# Mutations in a minibinder against phosphopantetheine adenylyltransferase

The target is phosphopantetheine adenylyltransferase from Actinomycetes.

Target sequence: MSTVVCPGSFDPLTYGHVDIVRRAAQLFDNVIVCVAHNPNKQGLFTVAERLEILQEEFSDIPNVTSDSFAGLLVDYCTNVEACAVVKGIRSNQDYEYELPMAHVNKQLSGIDTIFLPTSPELSFISSSVVKEVVRFGGDASGLVPPIVLKKLLKRL

Starting binder sequence: HRRRRRRSRRMRRYFRILKFYLKAYLRRHRDRENREKVREVLRLIDDADDRNIGEVMDAVREKLGLF

Modelled complex:
Amino acid sequence: MSTVVCPGSFDPLTYGHVDIVRRAAQLFDNVIVCVAHNPNKQGLFTVAERLEILQEEFSDIPNVTSDSFAGLLVDYCTNVEACAVVKGIRSNQDYEYELPMAHVNKQLSGIDTIFLPTSPELSFISSSVVKEVVRFGGDASGLVPPIVLKKLLKRL
Amino acid sequence: HRRRRRRSRRMRRYFRILKFYLKAYLRRHRDRENREKVREVLRLIDDADDRNIGEVMDAVREKLGLF
Repeated sequence: MSTVVCPGSFDPLTYGHVDIVRRAAQLFDNVIVCVAHNPNKQGLFTVAERLEILQEEFSDIPNVTSDSFAGLLVDYCTNVEACAVVKGIRSNQDYEYELPMAHVNKQLSGIDTIFLPTSPELSFISSSVVKEVVRFGGDASGLVPPIVLKKLLKRL
Repeated sequence: HRRRRRRSRRMRRYFRILKFYLKAYLRRHRDRENREKVREVLRLIDDADDRNIGEVMDAVREKLGLF
């Protein structure tokens, strides 16, 4: 039984994230979509709100569960007995930038990082782009799932 | 006390290993923007002590996009 962790802030969840999680769920027996908690930063959504969004968006996929963590990613992965971390990459620069952290995590705990290339049509999407589009009154409906869009409109 | 010191030692070990790979990154890659981000992370790590190491880890993760 293979369990992988898809970590991220998910603040908010985007279609780029959804694509990676759904593809991971096709490749591995269990996927944990895990919100990384940063107590020193006020996010757009609380951790509880992010978990609610994840639970609803992935409710149709029986092998996806949602969780949150603080501290080191590798300690979380060890506690849940995950065999790997799965991350999406949008560019060669993303891969090269992520590689040092993948090495650290492998050295500290033996956990491997698996990179999935983001689908080309989704590669321009990030949580930061979503926040900027919404800040200037733009339409985020093509960038985030409906549950996220609904919650974004309430906060504006 | 003992739990706090354990977490700090684990984070310092994480930072020592991360510094090694970040310095290797600077030797191999030419992208100016990423190199400056890596240098800033190295400075954050150098300023870490037992009192602020959790905050430094959070800042490093934010800067590097580790989630």

All structures and binding effects described here are computed predictions rather than measurements.

## Design 1: p.Ile17Phe

Ile17, in the binder's first helix, packs against the target's Val104, Gln107 and Leu108. With phenylalanine here, predicted affinity decreases. The variant cannot be placed reliably, but a rigid ring may be too bulky between these helices. Ile17 stays.

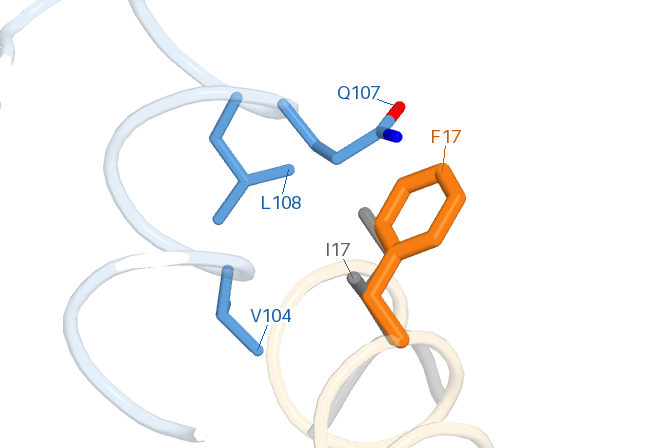
The binder's p.Ile17Phe beside target Val104, Gln107 and Leu108, with the old side chain gray, the new one orange and target residues blue. The close-ups each come from a single predicted structure, whose polar contacts are dashed; the text follows the consensus of the predictions, so the two can differ.

## Design 2: p.Phe67Leu

The binder's last residue, Phe67, lies against target Pro7, Gly8 and Ala36. The leucine variant is a much better predicted binder and becomes the best design so far.

The pose shifts, and Leu67 meets target Gly88 and Arg90. Binder Arg10 and Met11 gain packing on target Leu108 and Leu72, respectively, and binder Asn34 hydrogen-bonds to target Tyr97, though some other contacts go. The smaller side chain may let the whole binder settle differently.

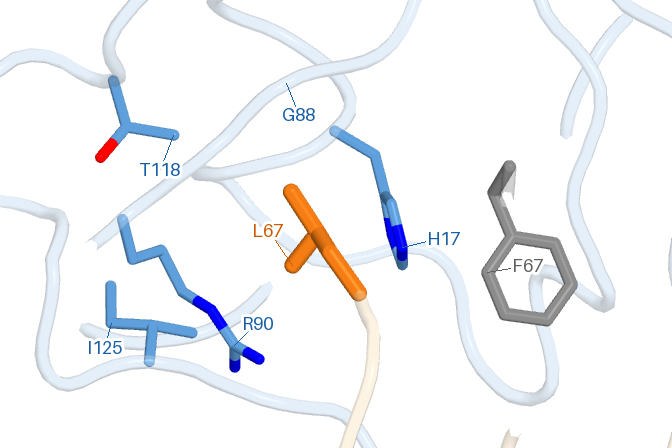
The binder's p.Phe67Leu with target His17, Gly88, Arg90, Thr118 and Ile125.

## Design 3: p.Arg61Phe

Arg61, in the binder's third helix, forms a salt bridge with target Glu98 while sitting near the like-charged Lys87. Phenylalanine decreases predicted affinity sharply, so the arginine remains. No dependable pose emerges; presumably losing the salt bridge costs more than relieving the repulsion gains.

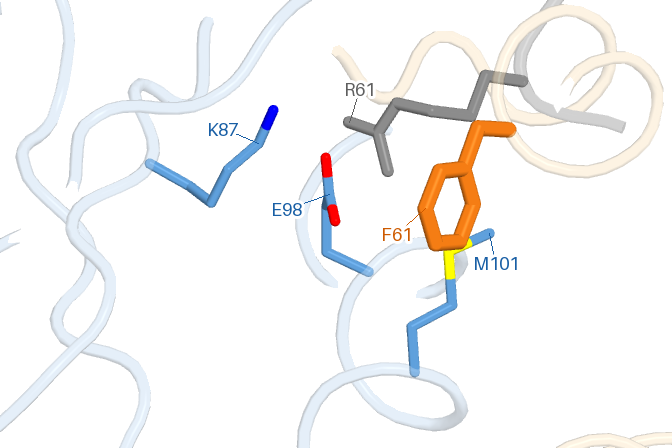
The binder's p.Arg61Phe with target Lys87, Glu98 and Met101.

## Design 4: p.Leu22Met, p.Asp58Asn and p.Leu67Tyr

Binder Leu22 packs on target Pro100, Asp58 grazes target Ser9 and Asn38, and Leu67 rests on target Gly88 and Arg90. This combination is a much poorer predicted binder and is dropped.

Met22 keeps the proline contact, Asn58 hydrogen-bonds to the backbone of target His37, and Tyr67 adds target His17, Thr118 and a backbone hydrogen bond to Lys87. However, binder Leu18 leaves target Met101, and binder Tyr21 loses its hydrogen bond to target Gln107. The new contacts may come at the first helix's expense, though no single mutation can be blamed.

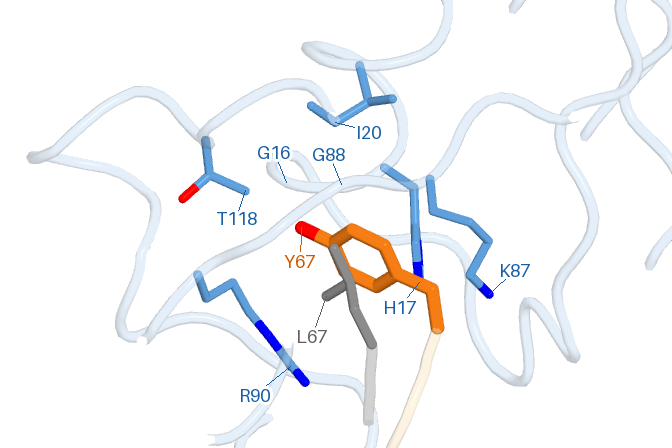
The binder's p.Leu67Tyr among target residues including His17, Lys87, Gly88, Arg90 and Thr118.

## Design 5: p.Tyr21Gln, p.Arg61His and p.Gly65Ser

Binder Tyr21 packs on target Pro100 and His103 and hydrogen-bonds to Gln107. Arg61 pairs with target Glu98, and the backbone of Gly65 hydrogen-bonds to target Arg90. Changing all three decreases predicted affinity greatly, and none is kept. The pose is uncertain, and losing the ring, the positive charge or the glycine's flexibility could each contribute.

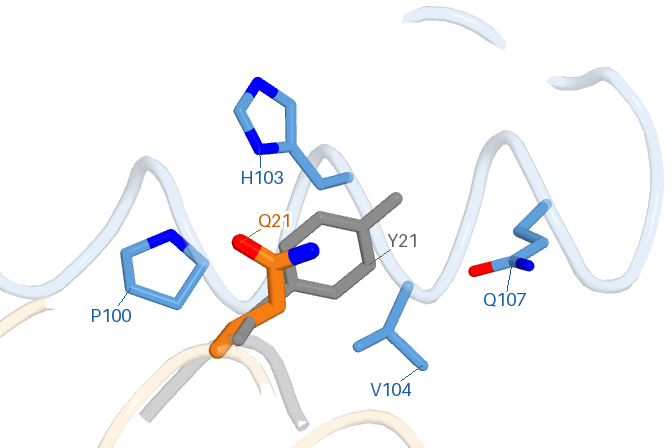
The binder's p.Tyr21Gln with target Pro100, His103, Val104 and Gln107.

## Design 6: p.Asn34Ala

Asn34, in the binder's second helix, hydrogen-bonds to target Gln93 and Tyr97 and packs on the latter. The alanine variant is a far poorer predicted binder, so Asn34 stays.

Ala34 still touches the tyrosine, but its methyl group cannot hydrogen-bond. The pose shifts, and the packing that binder Arg10 and Met11 gained in design 2 disappears. In this setting, the asparagine seems to help hold the binder's orientation.

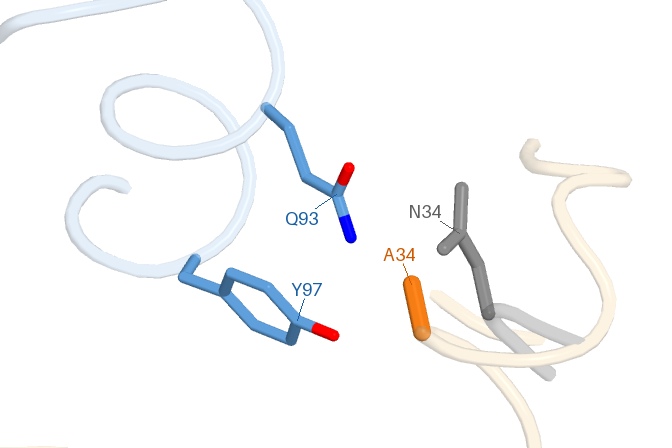
The binder's p.Asn34Ala with target Gln93 and Tyr97.

## Design 7: p.Asn34Leu, p.Lys37Glu and p.Leu66Lys

Binder Asn34 engages target Gln93 and Tyr97, Lys37 brushes Tyr97, and Leu66, in the binder's tail, packs on target Asp94, Tyr97 and Glu98. Predicted affinity decreases steeply with these mutations, which are discarded. No trustworthy complex is available to explain it. Lost hydrogen bonds, an added acid near an acidic helix and the removal of a hydrophobic side chain are all candidates.

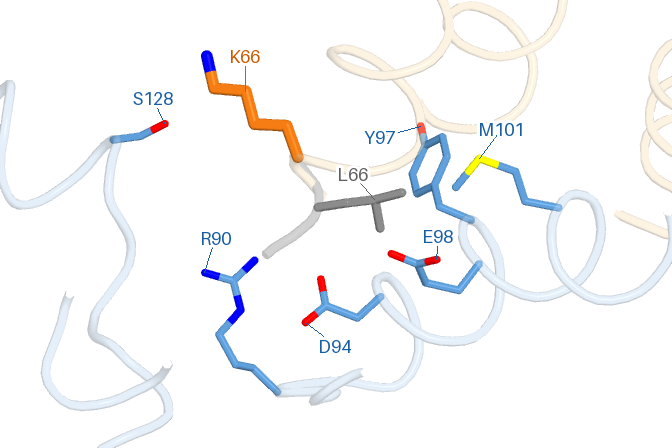
The binder's p.Leu66Lys among target residues including Asp94, Tyr97 and Glu98.

## Design 8: p.Ile17Leu

In the best design so far, binder Ile17 contacts target Val104 and Gln107. Leucine increases predicted affinity substantially and is carried forward.

Leu17 has the same partners, while binder Tyr21, a helical turn away, gains packing on target Val104. Leucine matches isoleucine in size but branches farther from the backbone and favors helices more. It probably improves the fit without the bulk of phenylalanine.

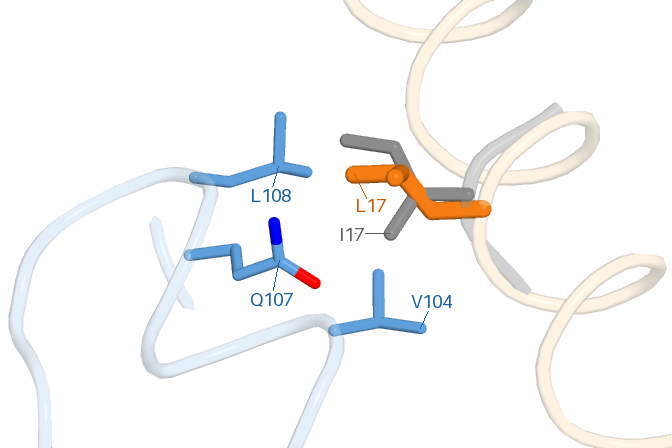
The binder's p.Ile17Leu with target Val104, Gln107 and Leu108.

## Design 9: p.Arg7Gln, p.Gly65Ser and p.Leu66Asp

Binder Arg7 has no stable partner, Gly65 bonds through its backbone to target Arg90, and Leu66 lies on target Asp94, Tyr97 and Glu98. The triple mutant is a much poorer predicted binder and is set aside.

In a shifted pose, Gln7 remains unengaged, Ser65 only skims target Lys87, and Asp66 hydrogen-bonds to target Ser128. Binder Arg61 loses its salt bridge. The tail mutations are the likelier cause, since both give up contacts.

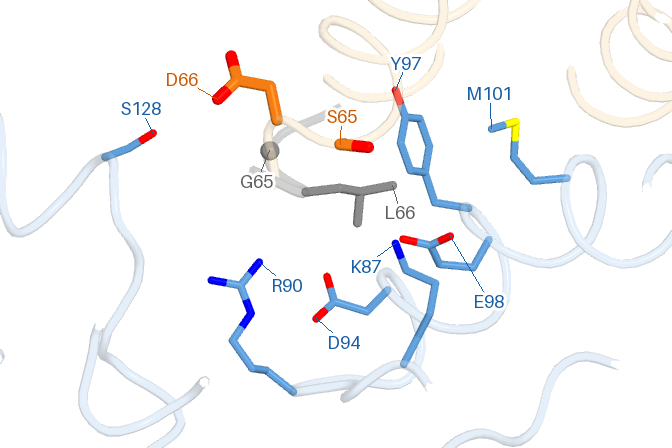
The binder's p.Leu66Asp and p.Gly65Ser among target residues including Lys87, Arg90, Tyr97, Glu98 and Ser128.

## Design 10: p.Met11Ile

Met11, in the binder's first helix, lightly touches target Leu72. With isoleucine, predicted affinity decreases markedly, and the methionine is retained.

Ile11 finds no lasting contact. The pose moves, binder Ile53 leaves target Leu72, and binder Asn34 loses its hydrogen bond to target Tyr97. Methionine's long, flexible chain may matter more than its light contact suggests.

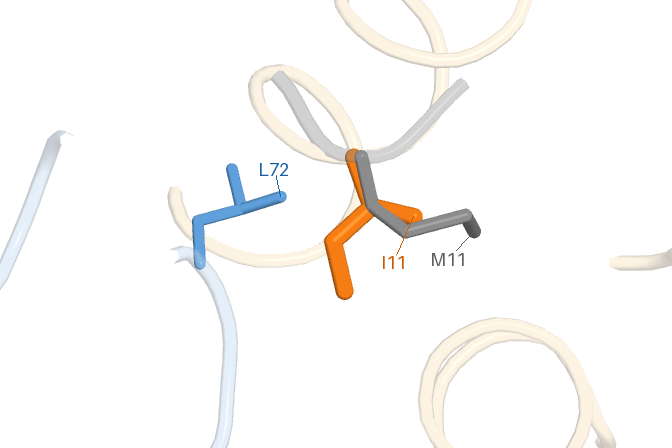
The binder's p.Met11Ile with target Leu72.

## Design 11: p.Lys37Arg

Lys37, in the binder's second helix, just reaches target Gln93 and Tyr97. Arginine preserves the charge, yet makes a far poorer predicted binder, so Lys37 stays. The variant's placement is unreliable, and the lysine's faint contacts do not explain the loss.

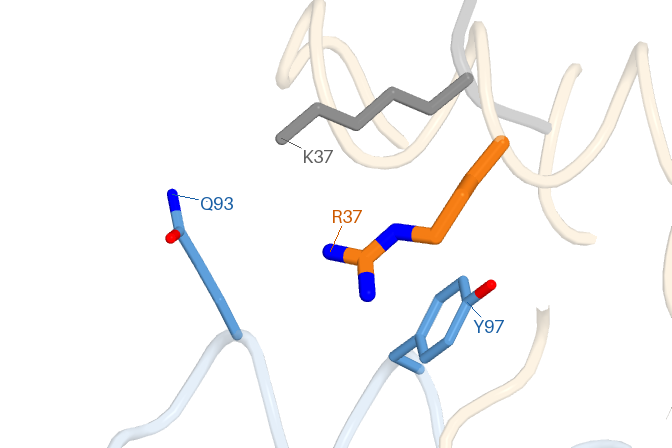
The binder's p.Lys37Arg with target Gln93 and Tyr97.

## Design 12: p.Tyr25Phe, p.His29Asn and p.Asn34Ala

Binder Tyr25 packs on target Tyr97, His29 in the following loop packs on target Glu96, and Asn34 hydrogen-bonds to target Gln93 and Tyr97. Predicted affinity increases with these mutations, giving a new best design so far.

Phe25 spans target Glu96 and Tyr97, Asn29 only brushes Glu96, and Ala34 packs on Tyr97. Binder Glu55 also gains contact with target Asn40. Since p.Asn34Ala alone was costly in design 6, its effect appears to depend on context. Nonpolar packing around target Tyr97 may now compensate for the hydrogen bonds, but the credit cannot be divided.

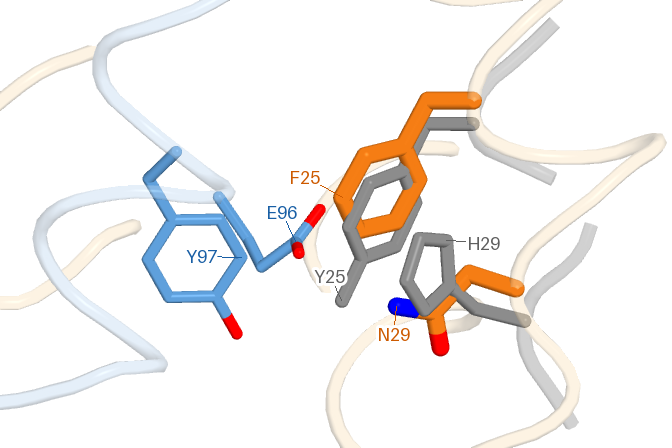
The binder's p.Tyr25Phe and p.His29Asn with target Glu96 and Tyr97.

## Design 13: p.Met11Ile, p.Ala34Arg and p.Gly54Val

Binder Met11 now packs on target Gly71 and Leu72, Ala34 sits on target Tyr97, and Gly54 grazes target His37 and Asn38. The result is a much poorer predicted binder, and the mutations are not kept.

Ile11 retains Leu72, Val54 has no steady partner, and Arg34 packs on target Gln93 and Tyr97 and forms a salt bridge with Glu96. But the pose shifts, taking binder Ile53 off target Gly71 and Leu72, and binder Met57 off target Met101. The salt bridge apparently cannot repay that packing, though the responsible mutation is not isolated.

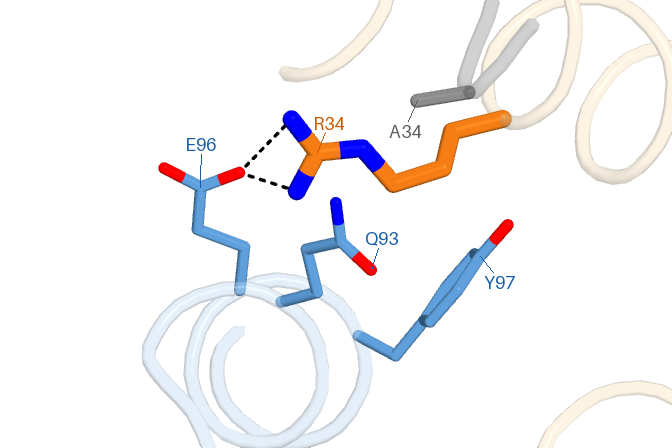
The binder's p.Ala34Arg with target Gln93, Glu96 and Tyr97.

## Design 14: p.Leu66Asp

Binder Leu66 packs on target Asp94, Tyr97 and Glu98. Aspartate, introduced alone, decreases predicted affinity, so the leucine stays.

Asp66 merely brushes target Ser9, and binder Ile53 and Met57 lose the same packing as in design 13. A carboxylate is probably unwelcome between two acids. Lysine also appeared in a weaker design, which suggests that hydrophobic packing matters here too.

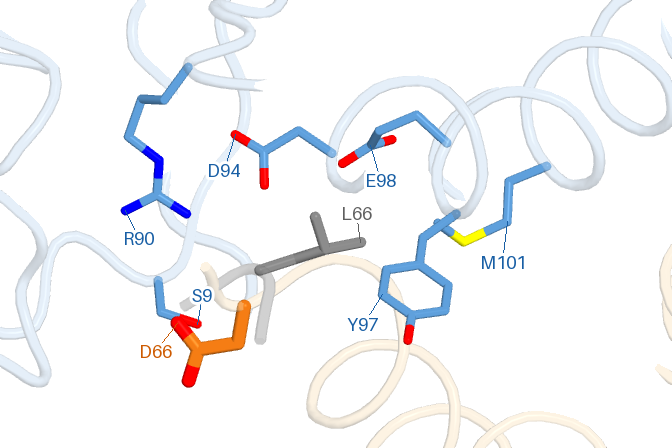
The binder's p.Leu66Asp among target residues including Ser9, Asp94, Tyr97 and Glu98.

## Design 15: p.Gly65Ser

Gly65, in the binder's tail, makes a backbone hydrogen bond to target Arg90. Serine alone yields a far poorer predicted binder and is rejected.

Ser65 has no persistent contact, and binder Ile53 and Met57 again lose their packing. The tail may need a backbone conformation that glycine adopts most easily, which would also fit designs 5 and 9.

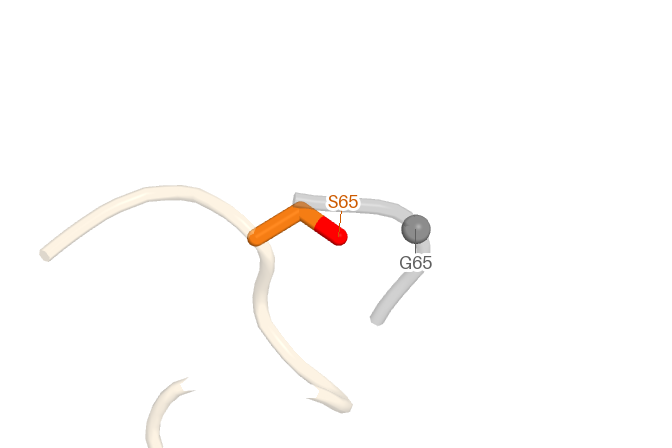
Close-up of the binder's p.Gly65Ser.

## Design 16: p.Arg51Glu

Arg51, in a binder loop, makes glancing contact with target Asn40. Reversing its charge leaves predicted affinity essentially unchanged, and Arg51 is retained. Glu51 touches Asn40 just as lightly, so the position seems peripheral.

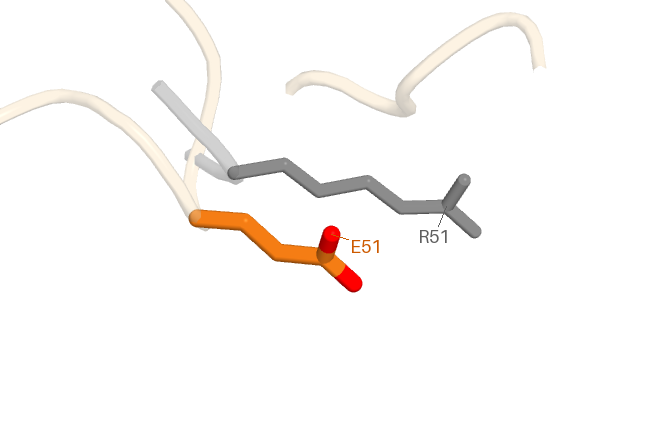
Close-up of the binder's p.Arg51Glu.

## The final design

Design 12 is the best overall, combining p.Ile17Leu, p.Tyr25Phe, p.His29Asn, p.Asn34Ala and p.Phe67Leu. It is a much better predicted binder than the start, and its interface is modelled with confidence.

Final binder sequence: HRRRRRRSRRMRRYFRLLKFYLKAFLRRNRDREAREKVREVLRLIDDADDRNIGEVMDAVREKLGLL

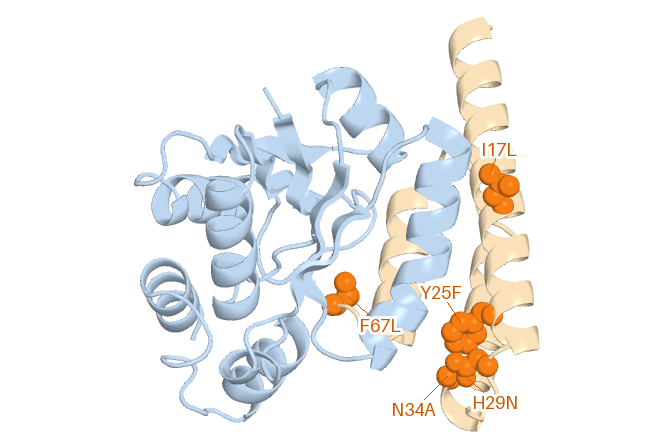
The final complex, with the target pale blue, the binder pale orange and side chains that differ from the start as orange spheres.

## What this target wants from a binder

The predictions favor hydrophobic packing along the target helix from Glu96 to Leu108, supplied by binder Tyr14, Leu17, Leu18, Tyr21, Leu22 and Phe25, with Met57 and Leu64 from the third helix. Position 17 does best with leucine. Target Gly71 and Leu72 take binder Met11 and Ile53, and weaker designs often lose the Ile53 contact. Binder Ala34 suits target Tyr97 alongside Phe25 and Asn29, but was unfavorable when tried alone.

In the binder's tail, the predictions favor glycine at 65 for the backbone bond to target Arg90, and leucine at 66 and 67, although Leu67 has no steady contact in the final model. Salt bridges flank the packing: binder Arg10 with target Asp75, binder Arg61 with target Glu98, and binder Asp58 and Glu62 with target Lys41.

The predictions argue against phenylalanine at binder positions 17, 61 and 67, isoleucine at 11, arginine at 37, serine at 65 and aspartate at 66. They also disfavor gaining a polar contact while the hydrophobic packing comes apart.